Q: An arginine stands on a helix beside an exposed strand of the target, oxidized purine nucleoside triphosphate hydrolase from Micrococcales.

The target reads: MSTMLSSREARRLTHPGGSGMLAVMMTPMCLVFLLRDTPGGQEVLLGLKQRGFGTGRIVGIGGHVEPGETDLEAGVRETFEETGLRVAPADLYDAGRVVFRFPASPGTDMSVALYRTTTWTGELVASDELDPQWHPVAALPTDRMWDDSRIWLPHVLRGELIDADITYDRSGSLVAQVSLIVLPDPKPARSTISR

The starting minibinder, 89 residues long, reads: IKIESLEVIVEPLDEDRLVVWVILKADGIKHISYFDVPAKGFSDDDFDYDVEVEKISDTEINVEVEIVLYSDETGEIWILDVPINVVKN

Structure prediction before any mutation:
Amino acid sequence: MSTMLSSREARRLTHPGGSGMLAVMMTPMCLVFLLRDTPGGQEVLLGLKQRGFGTGRIVGIGGHVEPGETDLEAGVRETFEETGLRVAPADLYDAGRVVFRFPASPGTDMSVALYRTTTWTGELVASDELDPQWHPVAALPTDRMWDDSRIWLPHVLRGELIDADITYDRSGSLVAQVSLIVLPDPKPARSTISR
Amino acid sequence: IKIESLEVIVEPLDEDRLVVWVILKADGIKHISYFDVPAKGFSDDDFDYDVEVEKISDTEINVEVEIVLYSDETGEIWILDVPINVVKN
Repeated sequence: MSTMLSSREARRLTHPGGSGMLAVMMTPMCLVFLLRDTPGGQEVLLGLKQRGFGTGRIVGIGGHVEPGETDLEAGVRETFEETGLRVAPADLYDAGRVVFRFPASPGTDMSVALYRTTTWTGELVASDELDPQWHPVAALPTDRMWDDSRIWLPHVLRGELIDADITYDRSGSLVAQVSLIVLPDPKPARSTISR
Repeated sequence: IKIESLEVIVEPLDEDRLVVWVILKADGIKHISYFDVPAKGFSDDDFDYDVEVEKISDTEINVEVEIVLYSDETGEIWILDVPINVVKN
């Protein structure tokens, strides 16, 4: 009787697969991942959130895209505001997009433009909102980050171009569903271009 | 559609949930799906799963994951359909 169960009905779920229709409006956001090489390996700049939503978590550098601003312009601005570092727009490489859906909090869904760079000027300073710190790419602090980061961030840091759609559970704390596409033509790292 | 690889991983996430990963590479594009399945009242060793793949159209496949959760008297069966639209490069 290894394959026969009692008269209980099977439960069926359908995962949408990431091709669903987007809401008309989402909060536009950006994230910028600054990468450097060290003798101990590659490191990424992340920040300890000092105030506001997510205080105490480690987050990516970025924030809201303001009215009249492109995603790229927001990435440049937020990098300077949060870290003191200046990145030229030409040195920000497209790493794709992540959509976050919060079914228990309608109107809080976000569309996040993702960028990578290896080139900047200036010296790192903390802001009132964020304390930036370098983290090894081989040992990301995902247990101190939002639950989604463990799923998509490693792909971005490998230089892959992604398109992801992530739905949180009703608590807003844990990821319930992910559809993530790794596209076949990732943007190359710009190791030969100086500012 | 040319399927290049398919990996399905079903594993415990915590004492109340299993996680299912479906990792498909088709026509040069990698698709990763993740979702949880309730498993409260079952131990880490009390499940089995099987996978079937069906091409639905020129641009869509379905990955069916059948998970059997064992209990003291009967098993609970979850059938998970994961439709994937394959984006061509």

How do the two meet?

A: Every structure and binding outcome here is a computed prediction rather than a measurement. That arginine, target Arg150, forms a hydrogen bond with binder Tyr34, which also rests against target Ile151, Val175 and Val178. The binder's third strand pairs, backbone to backbone, with target Val178, Leu180 and Val182, while its sixth strand runs along the target loop from Arg11 to His15. This design is the initial running best.

Q: Rate aspartate in place of binder Trp78: does it help, hurt or make no difference?

A: It hurts predicted binding. Trp78, on the sixth strand, lies against target Arg11 and Leu13, and the mutant cannot be placed reliably on the target. The starting design may depend on that broad ring to cover the leucine and the arginine's carbon chain.

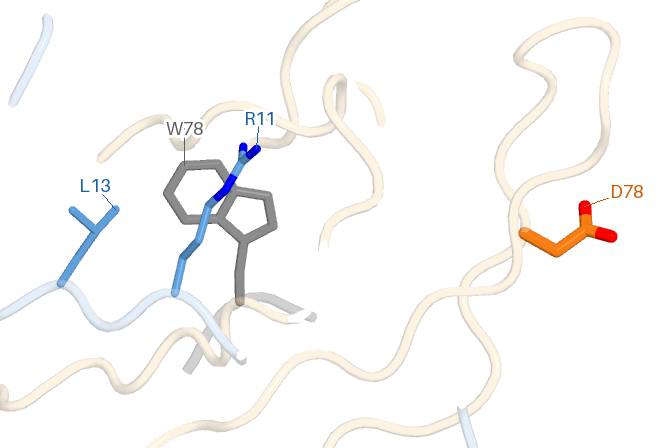
Aspartate (orange) in place of Trp78 (gray), overlaid on the earlier pose, with target Arg11 and Leu13 (blue). Dashes in these pictures mark polar contacts in a single prediction; the text follows the consensus of the predictions, so the two can differ.

Q: True or false: isoleucine in place of binder Lys30 boosts affinity.

A: False; predicted affinity drops sharply. Lys30, on the third strand, touches target Val182 and shares a backbone hydrogen bond with it. Isoleucine might seem a natural neighbour for valine, yet no dependable complex emerges, and the contacts do not explain why.

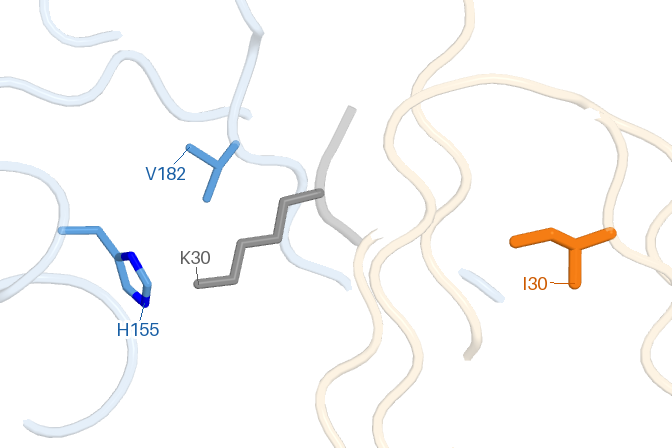
Isoleucine in place of Lys30, overlaid on the earlier pose, with target His155 and Val182.

Q: Classify glutamate in place of binder Trp78 as affinity-enhancing, affinity-reducing or neutral.

A: Strongly affinity-reducing, by prediction. The ring that meets target Arg11 and Leu13 is gone, and the binder's placement becomes uncertain. A carboxylate could in principle pair with the arginine, but that apparently does not compensate in this design.

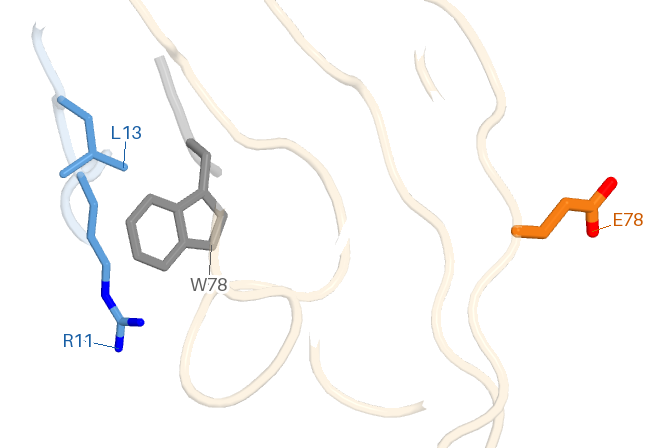
Glutamate in place of Trp78, overlaid on the earlier pose, with target Arg11 and Leu13.

Q: True or false: the mutant with histidine in place of binder Leu80 outperforms the running best.

A: False, it is expected to underperform badly. Leu80, on the sixth strand, sits against target Leu13, whereas the mutant finds no convincing fit. A polar ring is probably a poor substitute in a greasy contact between two leucines.

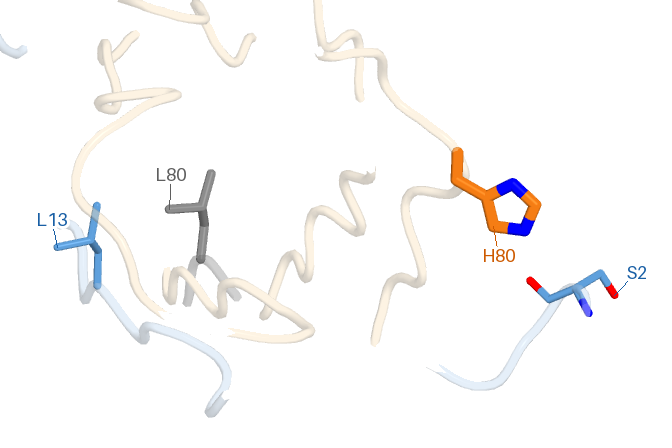
Histidine in place of Leu80, overlaid on the earlier pose, with target Ser2 and Leu13.

Q: What happens when the binder carries threonine in place of Pro83?

A: Modelled binding deteriorates greatly. Pro83 leans on target Thr14 from the sixth strand, and with threonine the docking is unresolved. Proline's ring restricts the backbone, which may hold this stretch in a shape that suits the target loop.

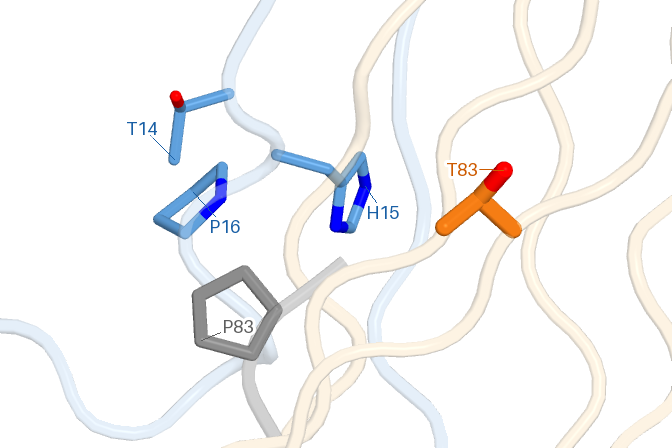
Threonine in place of Pro83, overlaid on the earlier pose, with target Thr14, His15 and Pro16.

Q: Does alanine in place of binder Lys30 give the target a stronger partner than the running best?

A: No, a far weaker one is predicted, with no trustworthy pose. Alanine could still offer a backbone hydrogen bond to target Val182, as could isoleucine, so lysine's length or charge seems to matter.

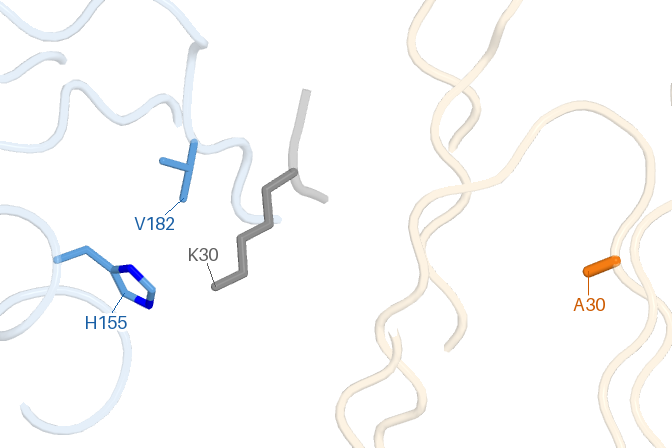
Alanine in place of Lys30, overlaid on the earlier pose, with target His155 and Val182.

Q: Rate isoleucine in place of binder Pro83: helpful, harmful or neutral?

A: Very harmful to computed binding. The proline's contact with target Thr14 gives way to an ill-defined complex. Isoleucine is hydrophobic and comfortable in strands, so those qualities alone appear insufficient.

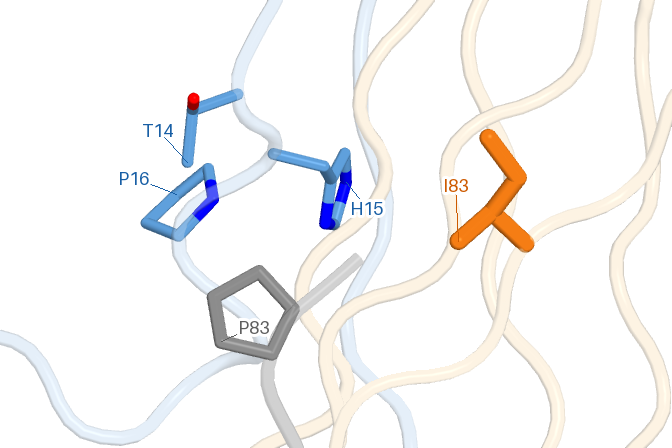
Isoleucine in place of Pro83, overlaid on the earlier pose, with target Thr14, His15 and Pro16.

Q: True or false: leucine in place of binder Pro83 raises affinity.

A: False; expected affinity falls steeply, and no reliable contact replaces the one with target Thr14. Unlike threonine and isoleucine, leucine does not branch next to the backbone, so such branching is unlikely to be the whole problem.

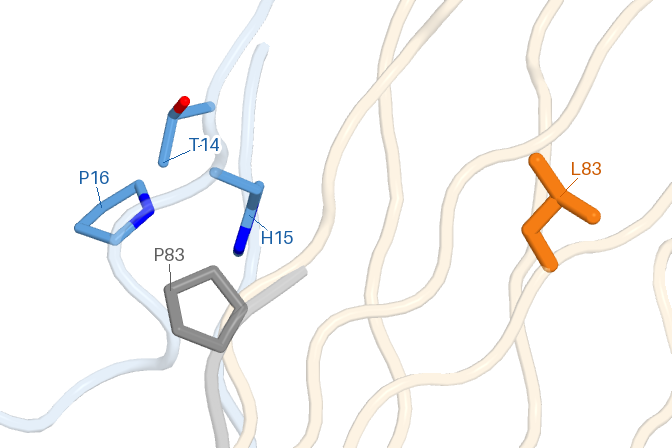
Leucine in place of Pro83, overlaid on the earlier pose, with target Thr14, His15 and Pro16.

Q: Is serine in place of binder Phe35 affinity-enhancing, affinity-reducing or neutral?

A: Affinity-reducing, by a wide predicted margin. Phe35, on the third strand, touches target His15 and Gln177, spanning the loop and strand of the site. Serine is presumably too small to do so, and the mutant has no clear seat on the target.

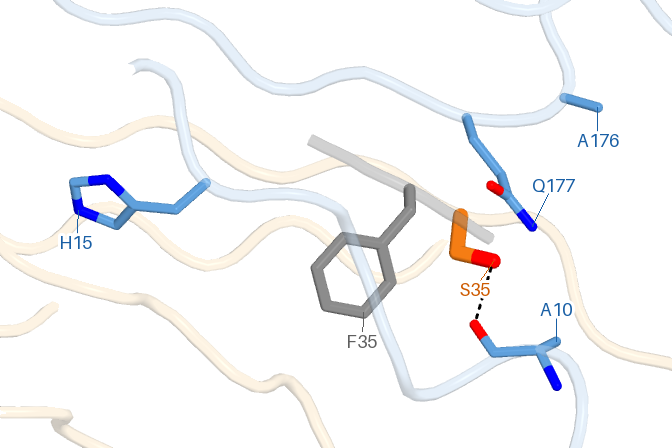
Serine in place of Phe35, with target Ala10, His15, Ala176 and Gln177.

Q: True or false: with alanine in place of Ile32, the binder beats the running best.

A: False, it is predicted to trail far behind. Ile32, on the third strand, meets target Leu180 through both packing and a backbone hydrogen bond. With alanine the arrangement is in doubt, suggesting that the strand pairing needs hydrophobic bulk to support it.

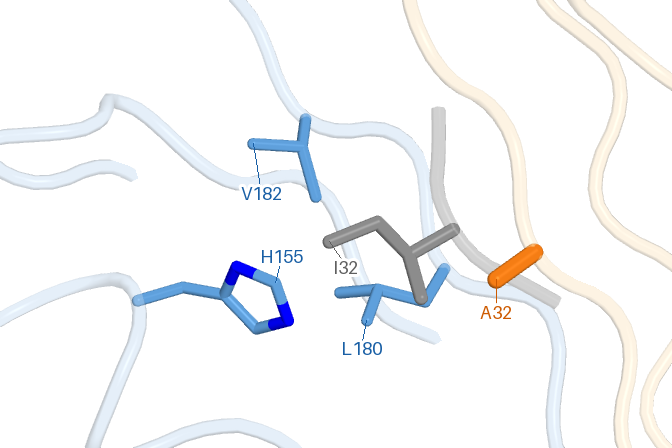
Alanine in place of Ile32, with target His155, Leu180 and Val182.

Q: What becomes of binding with asparagine in place of binder Pro83?

A: It is expected to deteriorate severely. Where proline rests on target Thr14, asparagine yields no credible pose. Polar and hydrophobic replacements fare alike, which points toward proline's particular shape.

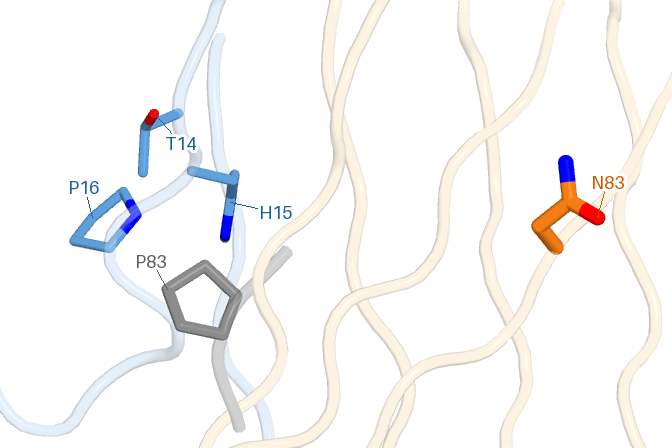
Asparagine in place of Pro83, overlaid on the earlier pose, with target Thr14, His15 and Pro16.

Q: Does lysine in place of binder Ser33 make a stronger partner for the target?

A: Yes, a far stronger one in the prediction, and it becomes the running best. Ser33, on the third strand, only grazes target His15 and Val178. Lysine lies against target His15 and Ser179 and forms a hydrogen bond with that serine, probably because its long chain carries a donor farther out.

Elsewhere, binder Ile29 moves from target Pro184 to Leu183, and binder Glu66 takes over from Glu64 in a salt bridge with target Arg12. Binder Thr74 loses its hydrogen bond to target Arg8.

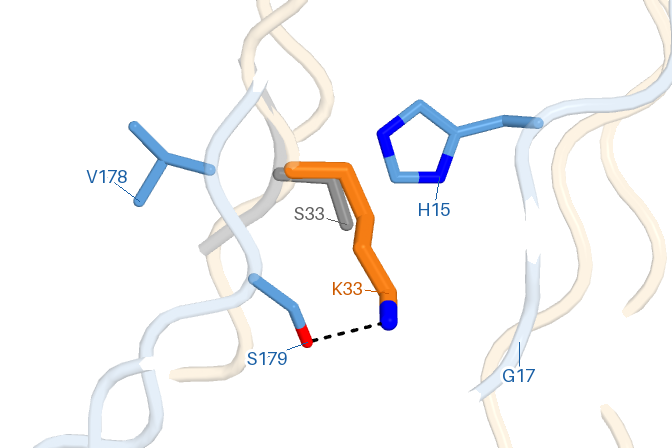
Lysine in place of Ser33, with target His15, Gly17, Val178 and Ser179.

Q: Rate leucine in place of binder Asp36: does it help, hurt or change nothing?

A: It helps predicted binding, and joins Lys33 in the running best. Both residues, at this third-strand position, touch target Ala176 and make the same backbone hydrogen bond to it. Leucine plausibly suits that nonpolar neighbourhood better than a charge that prefers water. Binder Tyr34 also gains a hydrogen bond involving the backbone with target His15, while binder Phe35 and Trp78 pick up contacts with target Leu13 and Arg12, respectively.

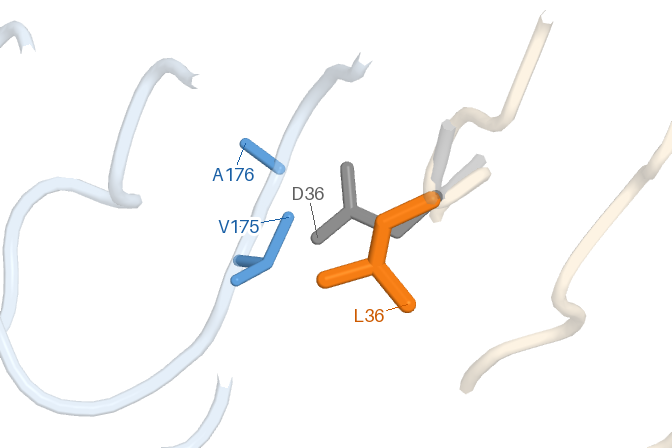
Leucine in place of Asp36, with target Val175 and Ala176.

Q: True or false: asparagine in place of binder Arg17 increases affinity.

A: True, computed affinity goes up, and the mutation is carried forward with Lys33 and Leu36. Arg17, on the second strand, forms a salt bridge with target Asp169, whereas asparagine merely brushes target Leu174. However, the binder's own Leu13 now settles against that leucine, so the shorter side chain may permit packing worth more than the salt bridge. Binder Lys33 loses its contact with target His15, and the newly gained links from binder Tyr34 to target His15 and binder Trp78 to target Arg12 also go.

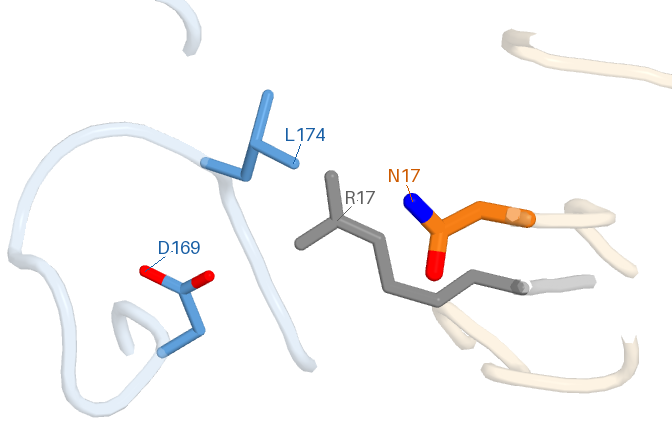
Asparagine in place of Arg17, with target Asp169 and Leu174.

Q: On this running best, classify glutamate in place of binder Trp78: enhancing, reducing or neutral?

A: About neutral for predicted affinity, so tryptophan stays. Trp78 still meets target Arg11 and Leu13, while glutamate holds no lasting contact and the binder shifts. The same mutation is very costly in the starting design; perhaps the remodelled interface along the target strand now makes this loop contact dispensable.

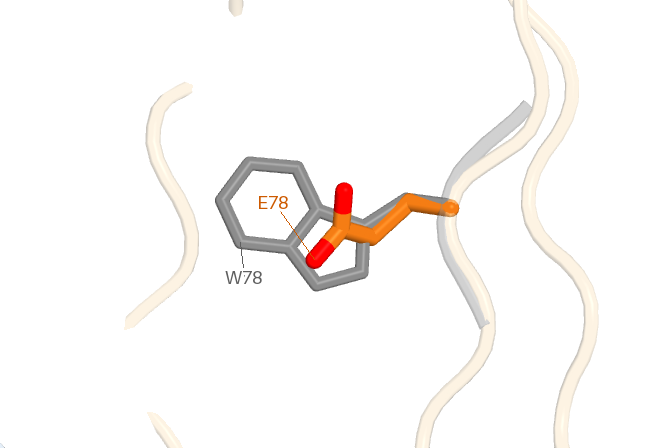
Glutamate in place of Trp78, with the previous binder overlaid on the new pose and no target residue near enough to draw.

Q: True or false: the mutant with serine in place of binder Asp81 outperforms the running best.

A: False, the two roughly tie in the prediction, and aspartate is kept. In the starting design this sixth-strand residue forms a salt bridge with target Arg12, but in the running best it only skims target Ser6, Ser7 and Arg8. Serine has no consistent partner and the pose moves, though there seems to be little to lose.

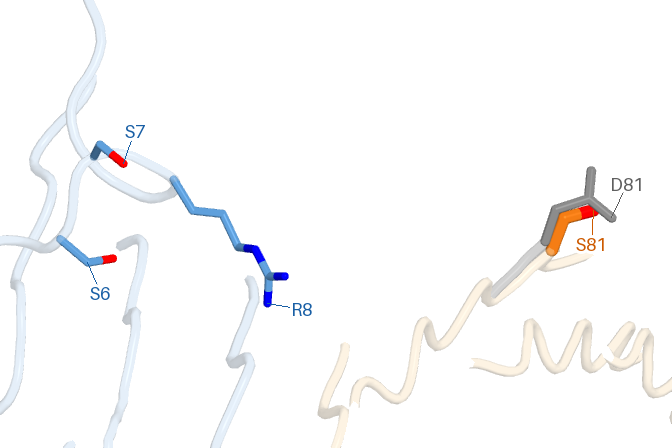
Serine in place of Asp81, with target Ser6, Ser7 and Arg8.

Q: What happens when the binder carries aspartate in place of Glu76?

A: Modelled binding stays about level, leaving the running best unchanged. Glu76, on the sixth strand, forms a salt bridge with target Arg11. The shorter aspartate instead touches target Met4 in a shifted pose, suggesting that this charge pair is not essential.

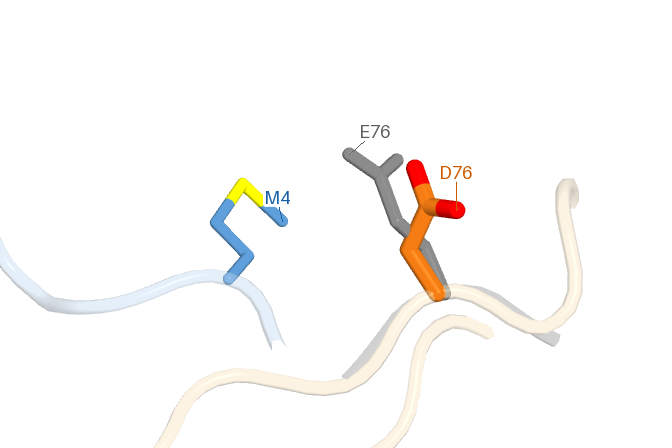
Aspartate in place of Glu76, with the previous binder overlaid on the new pose beside target Met4.

Q: Does isoleucine in place of binder Trp78 give the target a stronger partner?

A: No, a roughly equivalent one is predicted, and the mutation is not kept. Isoleucine gives up the contacts with target Arg11 and Leu13 and forms no persistent new ones. As with glutamate, this design appears to manage without the ring.

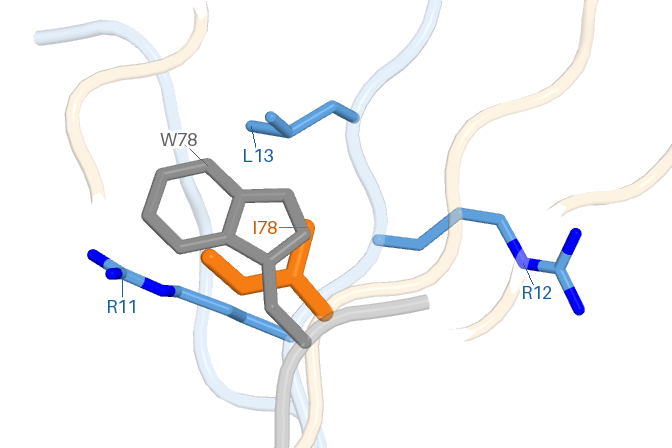
Isoleucine in place of Trp78, with target Arg11, Arg12 and Leu13.

Q: Which design is best overall?

A: The one with lysine in place of Ser33, leucine in place of Asp36 and asparagine in place of Arg17, which is predicted to bind far better than the start and has a confidently modelled interface.

Its sequence is: IKIESLEVIVEPLDEDNLVVWVILKADGIKHIKYFLVPAKGFSDDDFDYDVEVEKISDTEINVEVEIVLYSDETGEIWILDVPINVVKN

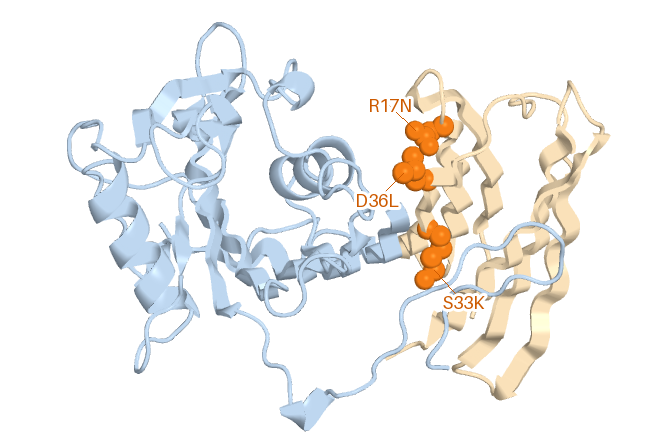
The whole final complex, with the target pale blue, the binder pale orange, and binder Asn17, Lys33 and Leu36 as orange spheres.

Q: What does this target want from a binder?

A: The predictions favor a strand in which binder positions 30, 32, 34 and 36 pair with the backbone of target Val182, Leu180, Val178 and Ala176. They favor hydrophobic bulk at 32 and 36, a large ring at 35, and lysine at 33 to reach target Ser179. Binder Tyr34 and Trp21 cover target Ile151, though neither is varied here. At binder position 17, asparagine is preferred to arginine, possibly letting binder Leu13 reach target Leu174.

Judging from the starting design, keep binder Lys30, Leu80 and Pro83, and avoid shrinking Ile32 or Phe35. Binder positions 76, 78 and 81 tolerate the mutations tried in the best design, but an acid at 78 is costly in the starting one, so that tolerance probably depends on a firm predicted hold elsewhere.